# Minibinder mutations against a bacterial putative redox protein

The target was a bacterial putative redox protein, a regulator of disulfide bond formation.

Target sequence: MDVTVEQANDAVHFVARNSEGCEVHIDGSPKVGGTGAGMRPMELVLVSLGTCAAMDLVHILKKQRLDLQKLSFRVHGDRDPAAVPAPFTGFSLHFDLYGDLPAAKVERAVALSVEKYCSVGSMLQLSGPISHSCSIHPPAG

Starting binder sequence: QSFDEAVEELSDAIIDATFRYEGKSPEYERRLDRLFDMLKEAEQNGSVEELLEVREEYDRLMRRIKRELGQ

Computed backbone of the complex, before any changes:
Amino acid sequence: MDVTVEQANDAVHFVARNSEGCEVHIDGSPKVGGTGAGMRPMELVLVSLGTCAAMDLVHILKKQRLDLQKLSFRVHGDRDPAAVPAPFTGFSLHFDLYGDLPAAKVERAVALSVEKYCSVGSMLQLSGPISHSCSIHPPAG
Amino acid sequence: QSFDEAVEELSDAIIDATFRYEGKSPEYERRLDRLFDMLKEAEQNGSVEELLEVREEYDRLMRRIKRELGQ
Repeated sequence: MDVTVEQANDAVHFVARNSEGCEVHIDGSPKVGGTGAGMRPMELVLVSLGTCAAMDLVHILKKQRLDLQKLSFRVHGDRDPAAVPAPFTGFSLHFDLYGDLPAAKVERAVALSVEKYCSVGSMLQLSGPISHSCSIHPPAG
Repeated sequence: QSFDEAVEELSDAIIDATFRYEGKSPEYERRLDRLFDMLKEAEQNGSVEELLEVREEYDRLMRRIKRELGQ
């Protein structure tokens, strides 16, 4: 798997592209010489973890013939603010699922997605524990 | 072991096979999808006999896949 990255200004705004031309914008905050034109690198780590687990979750629920109508989620990473460098030392994911979904099957699918099938999670668990939780909501109206 | 636990174990096994053999053959994907359909029907009917049929078909498919992939 390969991506290309090009500097988009004379500072720290970068644009990454995959082989299909999909783009992601990366930049720093103004405090660190950025323009705020994209996500920070550490935010992309959290996005990668959350979306990798979410893709597996959606896949499992679809195979189980469960009608997931909407999914949103939050991803949090813990950091020691005094450390240099300051890697994440722990992660937490919370999934908000919308639909008429049986709780036991959803909770099992979340656990399988985060703990067993998430490739990003399998890498990041070496940095710290990954916890998960979910809430099931009525169909989105 | 309860009926619901047996359904969950078989569901987990079919899920694992789906990830393990992803992209190997469209036929494997179709057969695994059929197993999920059969499992859902067995669960809805509460039928131990239907659940055992799903288990037998799962076992047969796993033996076939392992033989064909040299595993």

All structures and binding effects described here were predicted by computation, and none was measured.

## Around target Lys63 and Arg65

Trial 1 changed binder Asp33 to Arg and Lys40 to Arg, both in helix 2. The predicted interface was far worse than that of the reference, meaning the best design so far, here the starting binder. Asp33 had formed a salt bridge with target Lys63 and a backbone hydrogen bond with target Arg65, while Lys40 had rested against Arg65. The variant could not be placed on the target with confidence. Reversing a charge beside two basic residues was a plausible cause, although the mutations were not separated. Both were discarded.

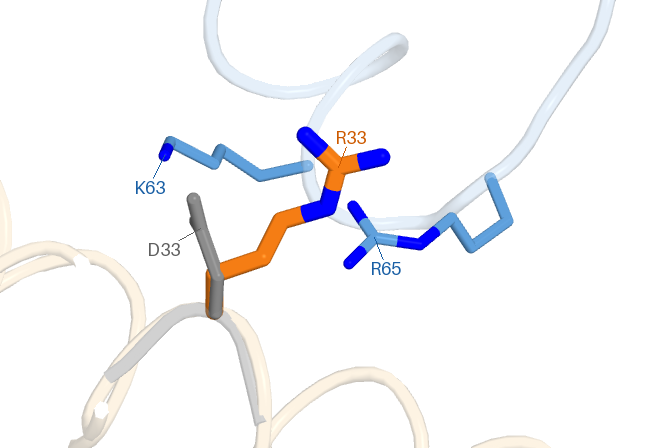
Binder Asp33 to Arg near target Lys63 and Arg65, with the variant laid onto the earlier design's pose and the old side chain in gray, the new one in orange and target residues in blue. Only one of the repeated predictions is pictured each time, with dashes for its possible hydrogen bonds; some don't hold up in repeat predictions, and the text doesn't count them.

Trial 2 combined binder Glu8 to Gln, Ser11 to Glu and Phe36 to Met. Our calculations indicated that the set favored complex formation. In helix 1, Ser11 had hydrogen-bonded to target Gln64, whereas the longer, acidic Glu11 lay against Gln64 and formed a salt bridge with target Lys105. In helix 2, Met36 kept the contact that Phe had made with target Lys63 and also reached Arg65. Position 8 only grazed target Arg108 in either form. Elsewhere, binder Asp33 gained a salt bridge with Arg65, and binder Ile15 exchanged target Tyr117 for Gln64. The added charge pairs may have helped, but no single mutation could be credited. All three entered the reference.

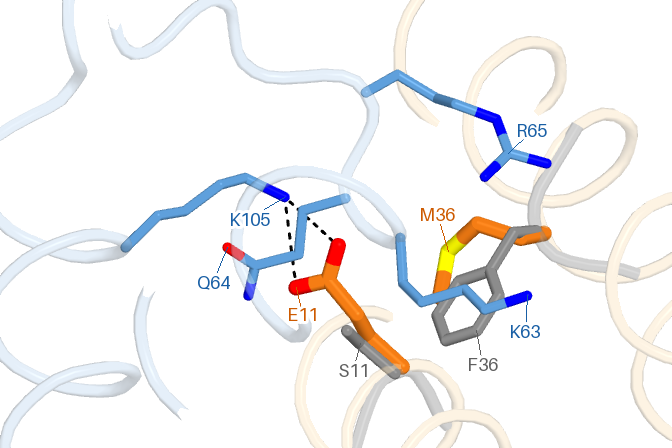
Binder Phe36 to Met and Ser11 to Glu, with target Lys63, Gln64, Arg65 and Lys105.

Trial 3 changed binder Thr18 to Ile in helix 1, which we read as a probable gain in predicted affinity. Both side chains lay against target Lys63, but the larger, nonpolar Ile may have better covered the hydrocarbon stem of the lysine. Binder Ile15 also regained target Tyr117, and binder Glu22 formed a hydrogen bond with target His59. Ile18 was carried forward.

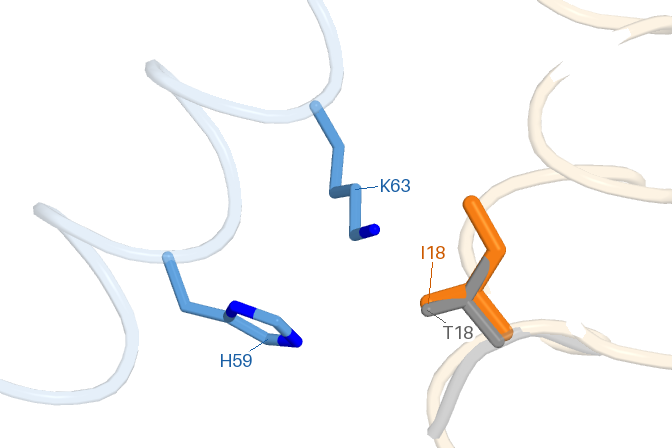
Binder Thr18 to Ile, with target His59 and Lys63.

Trial 4 introduced binder Glu27 to Asp, Met36 to Phe and Glu53 to Ala. These changes seemed to hurt predicted binding severely, and no reliable binding arrangement emerged. Glu27 in helix 2 and Glu53 in helix 3 had lacked stable target contacts, and Met36 had only brushed target Lys63 and Arg65 in the reference. Since the starting binder had accommodated Phe36, the contacts did not explain so large a loss. None of the three was kept.

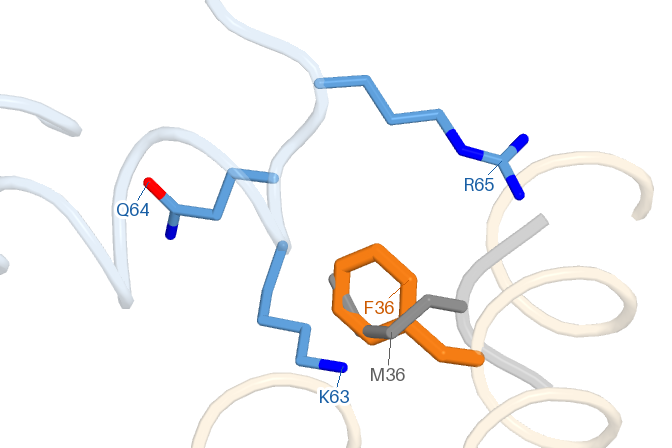
Binder Met36 to Phe, with target Lys63, Gln64 and Arg65.

## Charged positions in binder helices 1 and 2

Trial 5 changed binder Asp12 to Leu in helix 1. The modelled interface was likely worse than that of the reference. Asp12 had formed a salt bridge with target Arg108, whereas Leu could only rest against it. Binder Gln8 gained a hydrogen bond and packing with Arg108, and binder Glu11 a hydrogen bond with target Gln64, but these apparently did not make up for the lost charge pair. Asp12 was retained.

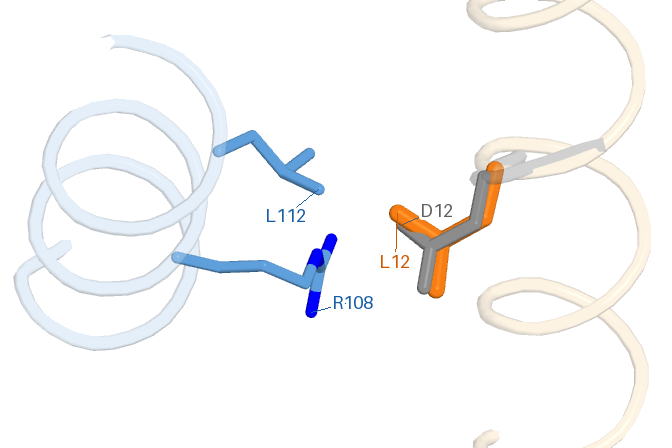
Binder Asp12 to Leu, with target Arg108 and Leu112.

Trial 6 paired binder Asp16 to Phe with Asp37 to Tyr. Our calculations indicated that the pair strongly disfavored complex formation, leaving the binder's placement uncertain. Asp16 in helix 1 had made a salt bridge with target Lys116 and a hydrogen bond with target Tyr117, and Asp37 in helix 2 had made a salt bridge with target Arg65. Bulky, uncharged rings probably removed an electrostatic anchor from each helix, though the share of each was unknown. Both aspartates stayed.

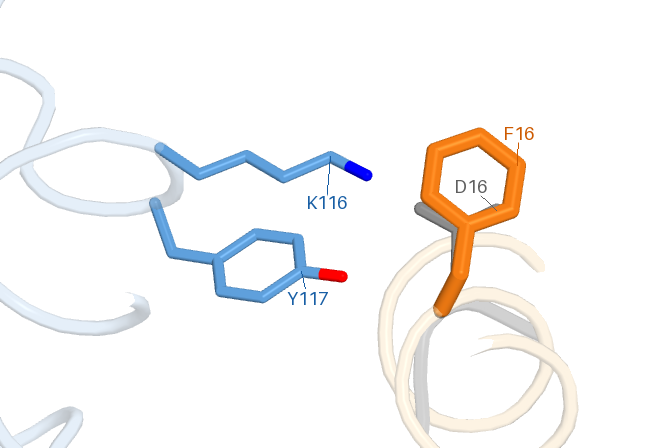
Binder Asp16 to Phe, with target Lys116 and Tyr117.

Trial 7 changed binder Arg31 to Gln and Lys40 to Ile, both in helix 2, and the calculations pointed to a gain in affinity. Position 31 had no persistent target contact before or after. Lys40 had sat close to the like charge of target Lys105, whereas Ile40 nestled against target Gln64 and Arg65. Binder Glu11 gained a hydrogen bond with Gln64, while binder Ile15 lost contact with that residue. Replacing repulsion with nonpolar packing was a reasonable explanation, although a contribution from Gln31 could not be excluded. Both mutations were adopted.

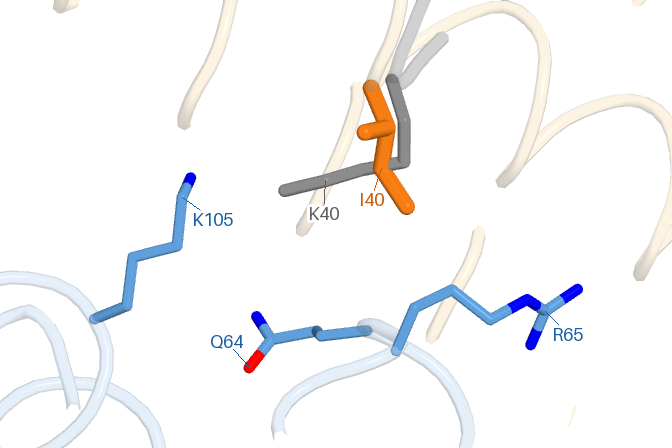
Binder Lys40 to Ile, with target Gln64, Arg65 and Lys105.

Trial 8 tested binder Asp12 to Leu on this updated reference. The change again seemed to hurt predicted binding. Leu12 now touched target Leu112 as well as Arg108, and binder Gln8 again hydrogen-bonded to Arg108, but the salt bridge was gone. The same result in two backgrounds suggested that charge pairing mattered more here than hydrophobic contact. Asp12 remained.

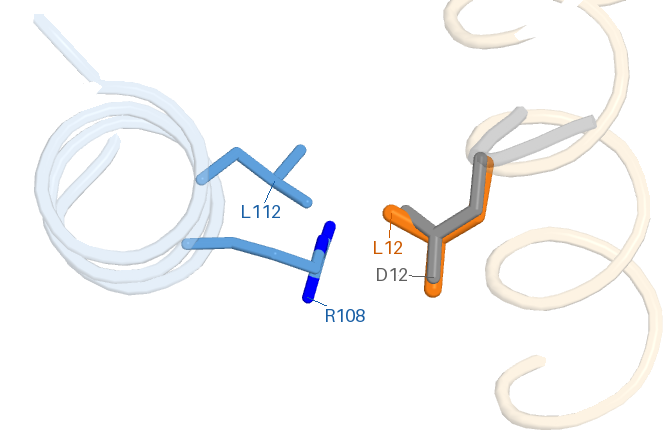
Binder Asp12 to Leu in the updated design, with target Arg108 and Leu112.

Trial 9 combined binder Glu11 to Ser, Ile18 to Glu and Asp33 to Asn. The predicted interface was likely poorer than that of the reference. Ser11 kept the hydrogen bond with target Gln64 but lost both the packing against it and the salt bridge with target Lys105. Asn33 kept the backbone hydrogen bond with target Arg65 but lost the salt bridge with target Lys63, which Glu18 now formed while still lying against that lysine. Binder Glu22 lost its bond to target His59, and binder Ile15 regained Gln64. One new charge pair apparently did not offset the combined losses, and the set was dropped.

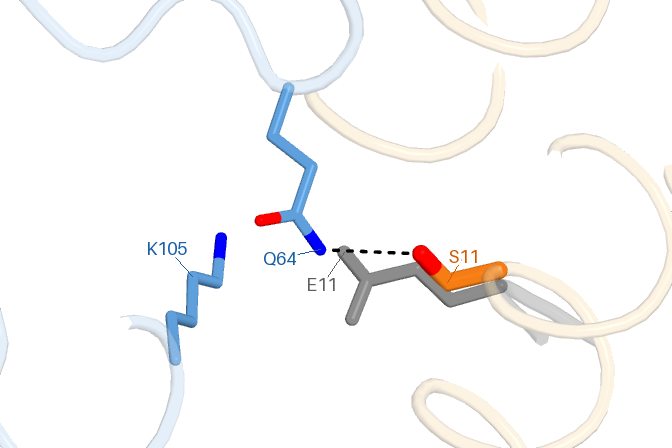
Binder Glu11 to Ser, with target Gln64 and Lys105.

## Along binder helix 1

Trial 10 changed binder Ile15 to Trp. Our calculations indicated that this strongly disfavored complex formation. Ile15 had packed against target Ile60 and Tyr117, and Trp additionally reached target Lys63, Gln64 and Leu112. Binder Glu11 gained a salt bridge with target Arg108, but the hydrogen bonds from binder Glu22 to target His59 and from binder Asp33 to target Arg65 disappeared. The large indole may have disturbed the seating of both helices, so that broader contact gave a poorer fit. Ile15 was kept.

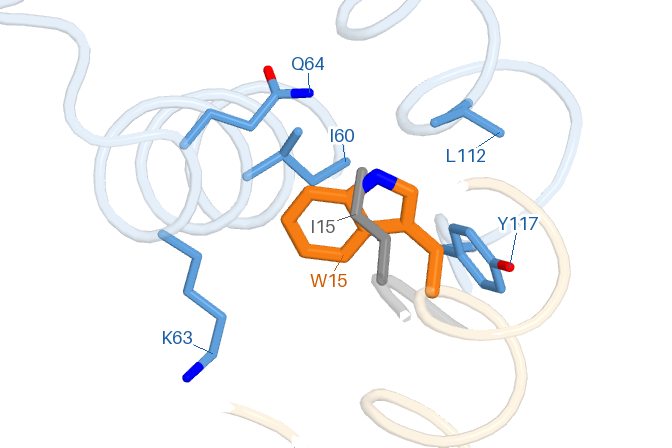
Binder Ile15 to Trp, with target Ile60, Lys63, Gln64, Leu112 and Tyr117.

Trial 11 changed binder Gln8 to His, which we read as a probable loss in predicted affinity. Gln8 had rested against target Arg108. His8 did the same and added a hydrogen bond to it, while binder Ile15 gained contact with target Gln64. These added contacts did not account for the decline, and Gln8 was retained.

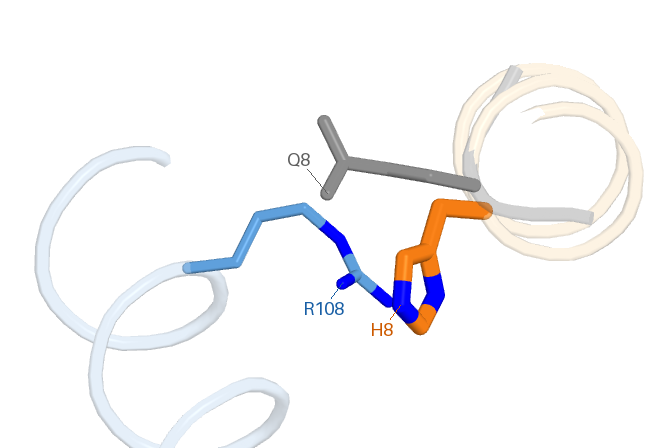
Binder Gln8 to His, with target Arg108.

Trial 12 changed binder Gly23 to His, and this seemed to help predicted binding. Neither residue made a lasting contact with the target. However, binder Glu22 and Glu29 both gained salt bridges with target Lys63, and binder Met36 settled against target Gln64. The effect was presumably indirect: replacing a flexible glycine may have steadied the end of helix 1 and positioned nearby acidic side chains. His23 joined the reference.

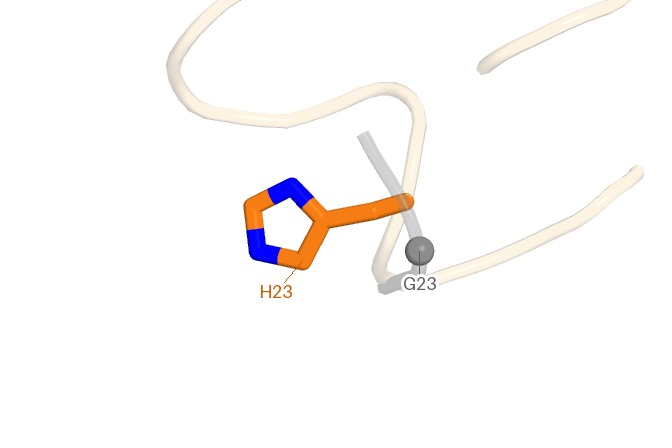
Binder Gly23 to His, with no target residue near enough to be drawn.

## Around target Gln64 and Ile60

Trial 13 combined binder Glu11 to Gln, Glu29 to Asp and Ile40 to Tyr. The computed interface was likely worse than that of the reference. Gln11 lay against target Gln64 but lacked the hydrogen bond to it and the salt bridge with target Lys105. The shorter Asp29 no longer reached target Lys63. Tyr40 only skimmed target Arg65, whereas Ile had packed against both Gln64 and Arg65. Each mutation gave up an interaction, so none could be singled out, and all were discarded.

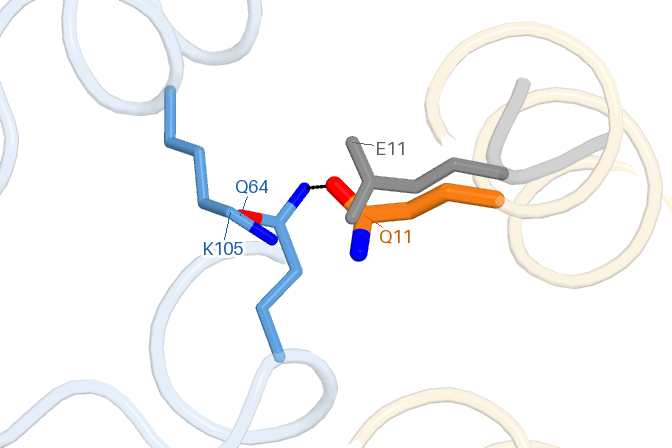
Binder Glu11 to Gln, with target Gln64 and Lys105.

Trial 14 changed binder Ile15 to Lys. Our calculations indicated that the mutation disfavored complex formation. Lys15 still touched target Ile60 and gained packing and a hydrogen bond with target Gln64, but it lost target Tyr117. A charged side chain probably suited this nonpolar patch poorly. Together with the Trp result, this suggested that position 15 needed both hydrophobicity and moderate size. Ile15 stayed.

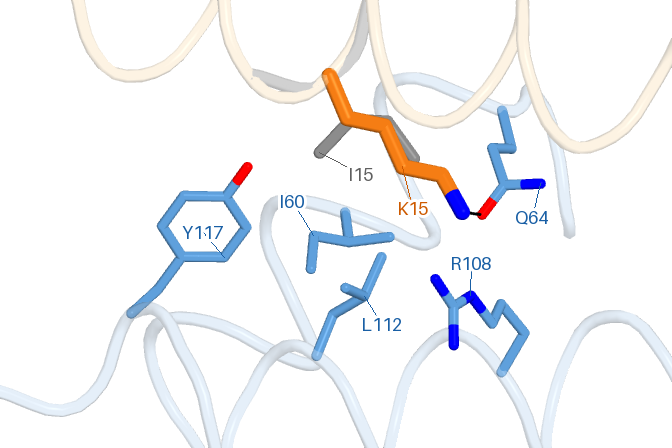
Binder Ile15 to Lys, with target Ile60, Gln64, Arg108, Leu112 and Tyr117.

Trial 15 changed binder Ile40 to Arg, and the calculations pointed to a loss in affinity. Packing against target Gln64 and Arg65 gave way to a positive charge near target Lys105, much as with the original Lys40. Binder Glu11 and Ile15 gained contact with Gln64, apparently without compensating. This single mutation supported the inference from trial 7 that a compact nonpolar residue suited the site better than a basic one. Ile40 was retained.

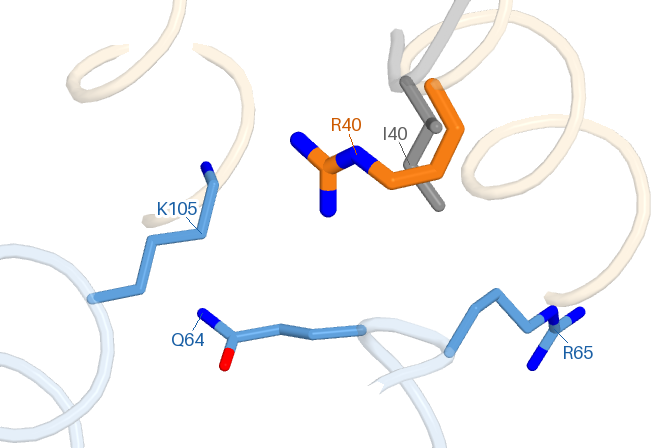
Binder Ile40 to Arg, with target Gln64, Arg65 and Lys105.

Trial 16 paired binder Met36 to Asp with Asp37 to Phe. The changes seemed to hurt predicted binding greatly. Met36 had packed against target Gln64, whereas Asp36 made only glancing contact with target Lys63. Phe37 hardly met target Arg65, with which Asp37 had formed a salt bridge, and binder Asp33 lost its backbone hydrogen bond to Arg65. Shifting the acidic group by one position evidently did not preserve its role, though the two mutations were not tested apart. Neither was kept.

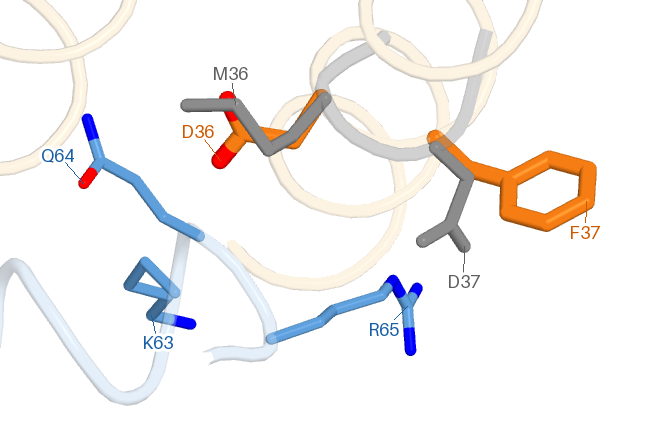
Binder Met36 to Asp and Asp37 to Phe, with target Lys63, Gln64 and Arg65.

Trial 17 changed binder Phe19 to Ala in helix 1. The predicted interface was likely worse than that of the reference. The phenyl ring had spanned target Asp56, His59, Ile60 and Tyr117, whereas Ala reached only Tyr117. The small methyl group presumably left much of this surface uncovered, and Phe19 was retained.

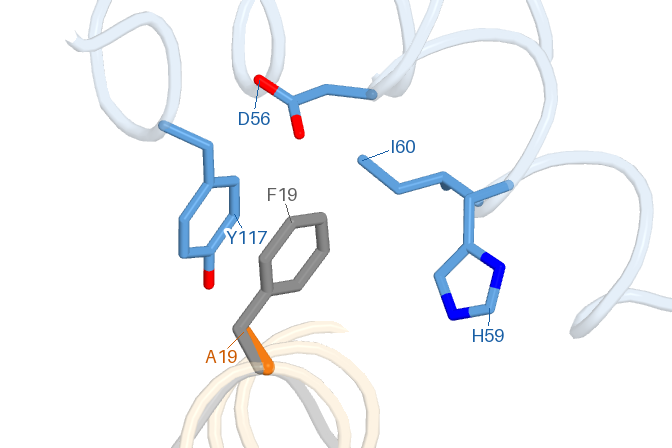
Binder Phe19 to Ala, with target Asp56, His59, Ile60 and Tyr117.

## The interface as a whole

The best design was the one obtained in trial 12. It carried Glu8 to Gln, Ser11 to Glu, Thr18 to Ile, Gly23 to His, Arg31 to Gln, Phe36 to Met and Lys40 to Ile. Its interface was modelled with confidence and was predicted to be far better than that of the starting binder.

Final binder sequence: QSFDEAVQELEDAIIDAIFRYEHKSPEYERQLDRLMDMLIEAEQNGSVEELLEVREEYDRLMRRIKRELGQ

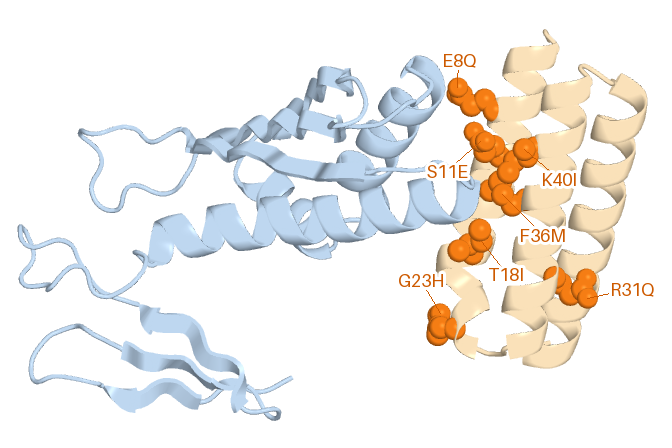
The whole final complex, with the target in pale blue, the binder in pale orange and side chains that differ from the start as orange spheres.

The predictions favored a well-fitted nonpolar center surrounded by acidic side chains. On helix 1, they favored a medium-sized aliphatic residue at position 15 against target Ile60 and Tyr117, a broad ring at 19 over that patch and target Asp56 and His59, and Ile at 18 along target Lys63. On helix 2, Met36 and Ile40 covered target Gln64, with Ile40 also meeting Arg65. His was preferred to Gly at binder position 23, probably indirectly, and Gln to His at position 8.

Around this center, binder Glu11 and Glu43 paired with target Lys105, Asp12 with Arg108, Asp16 with Lys116, Glu22, Glu29 and Asp33 with Lys63, and Asp33 and Asp37 with Arg65. Only Asp12 had its contribution tested alone, Glu22 and Glu43 were never mutated, and the others were changed only in combinations. Overall, the predictions argued against removing these acidic partners, placing a positive charge at position 15 or 40, enlarging position 15 to Trp, or trimming position 19 to Ala.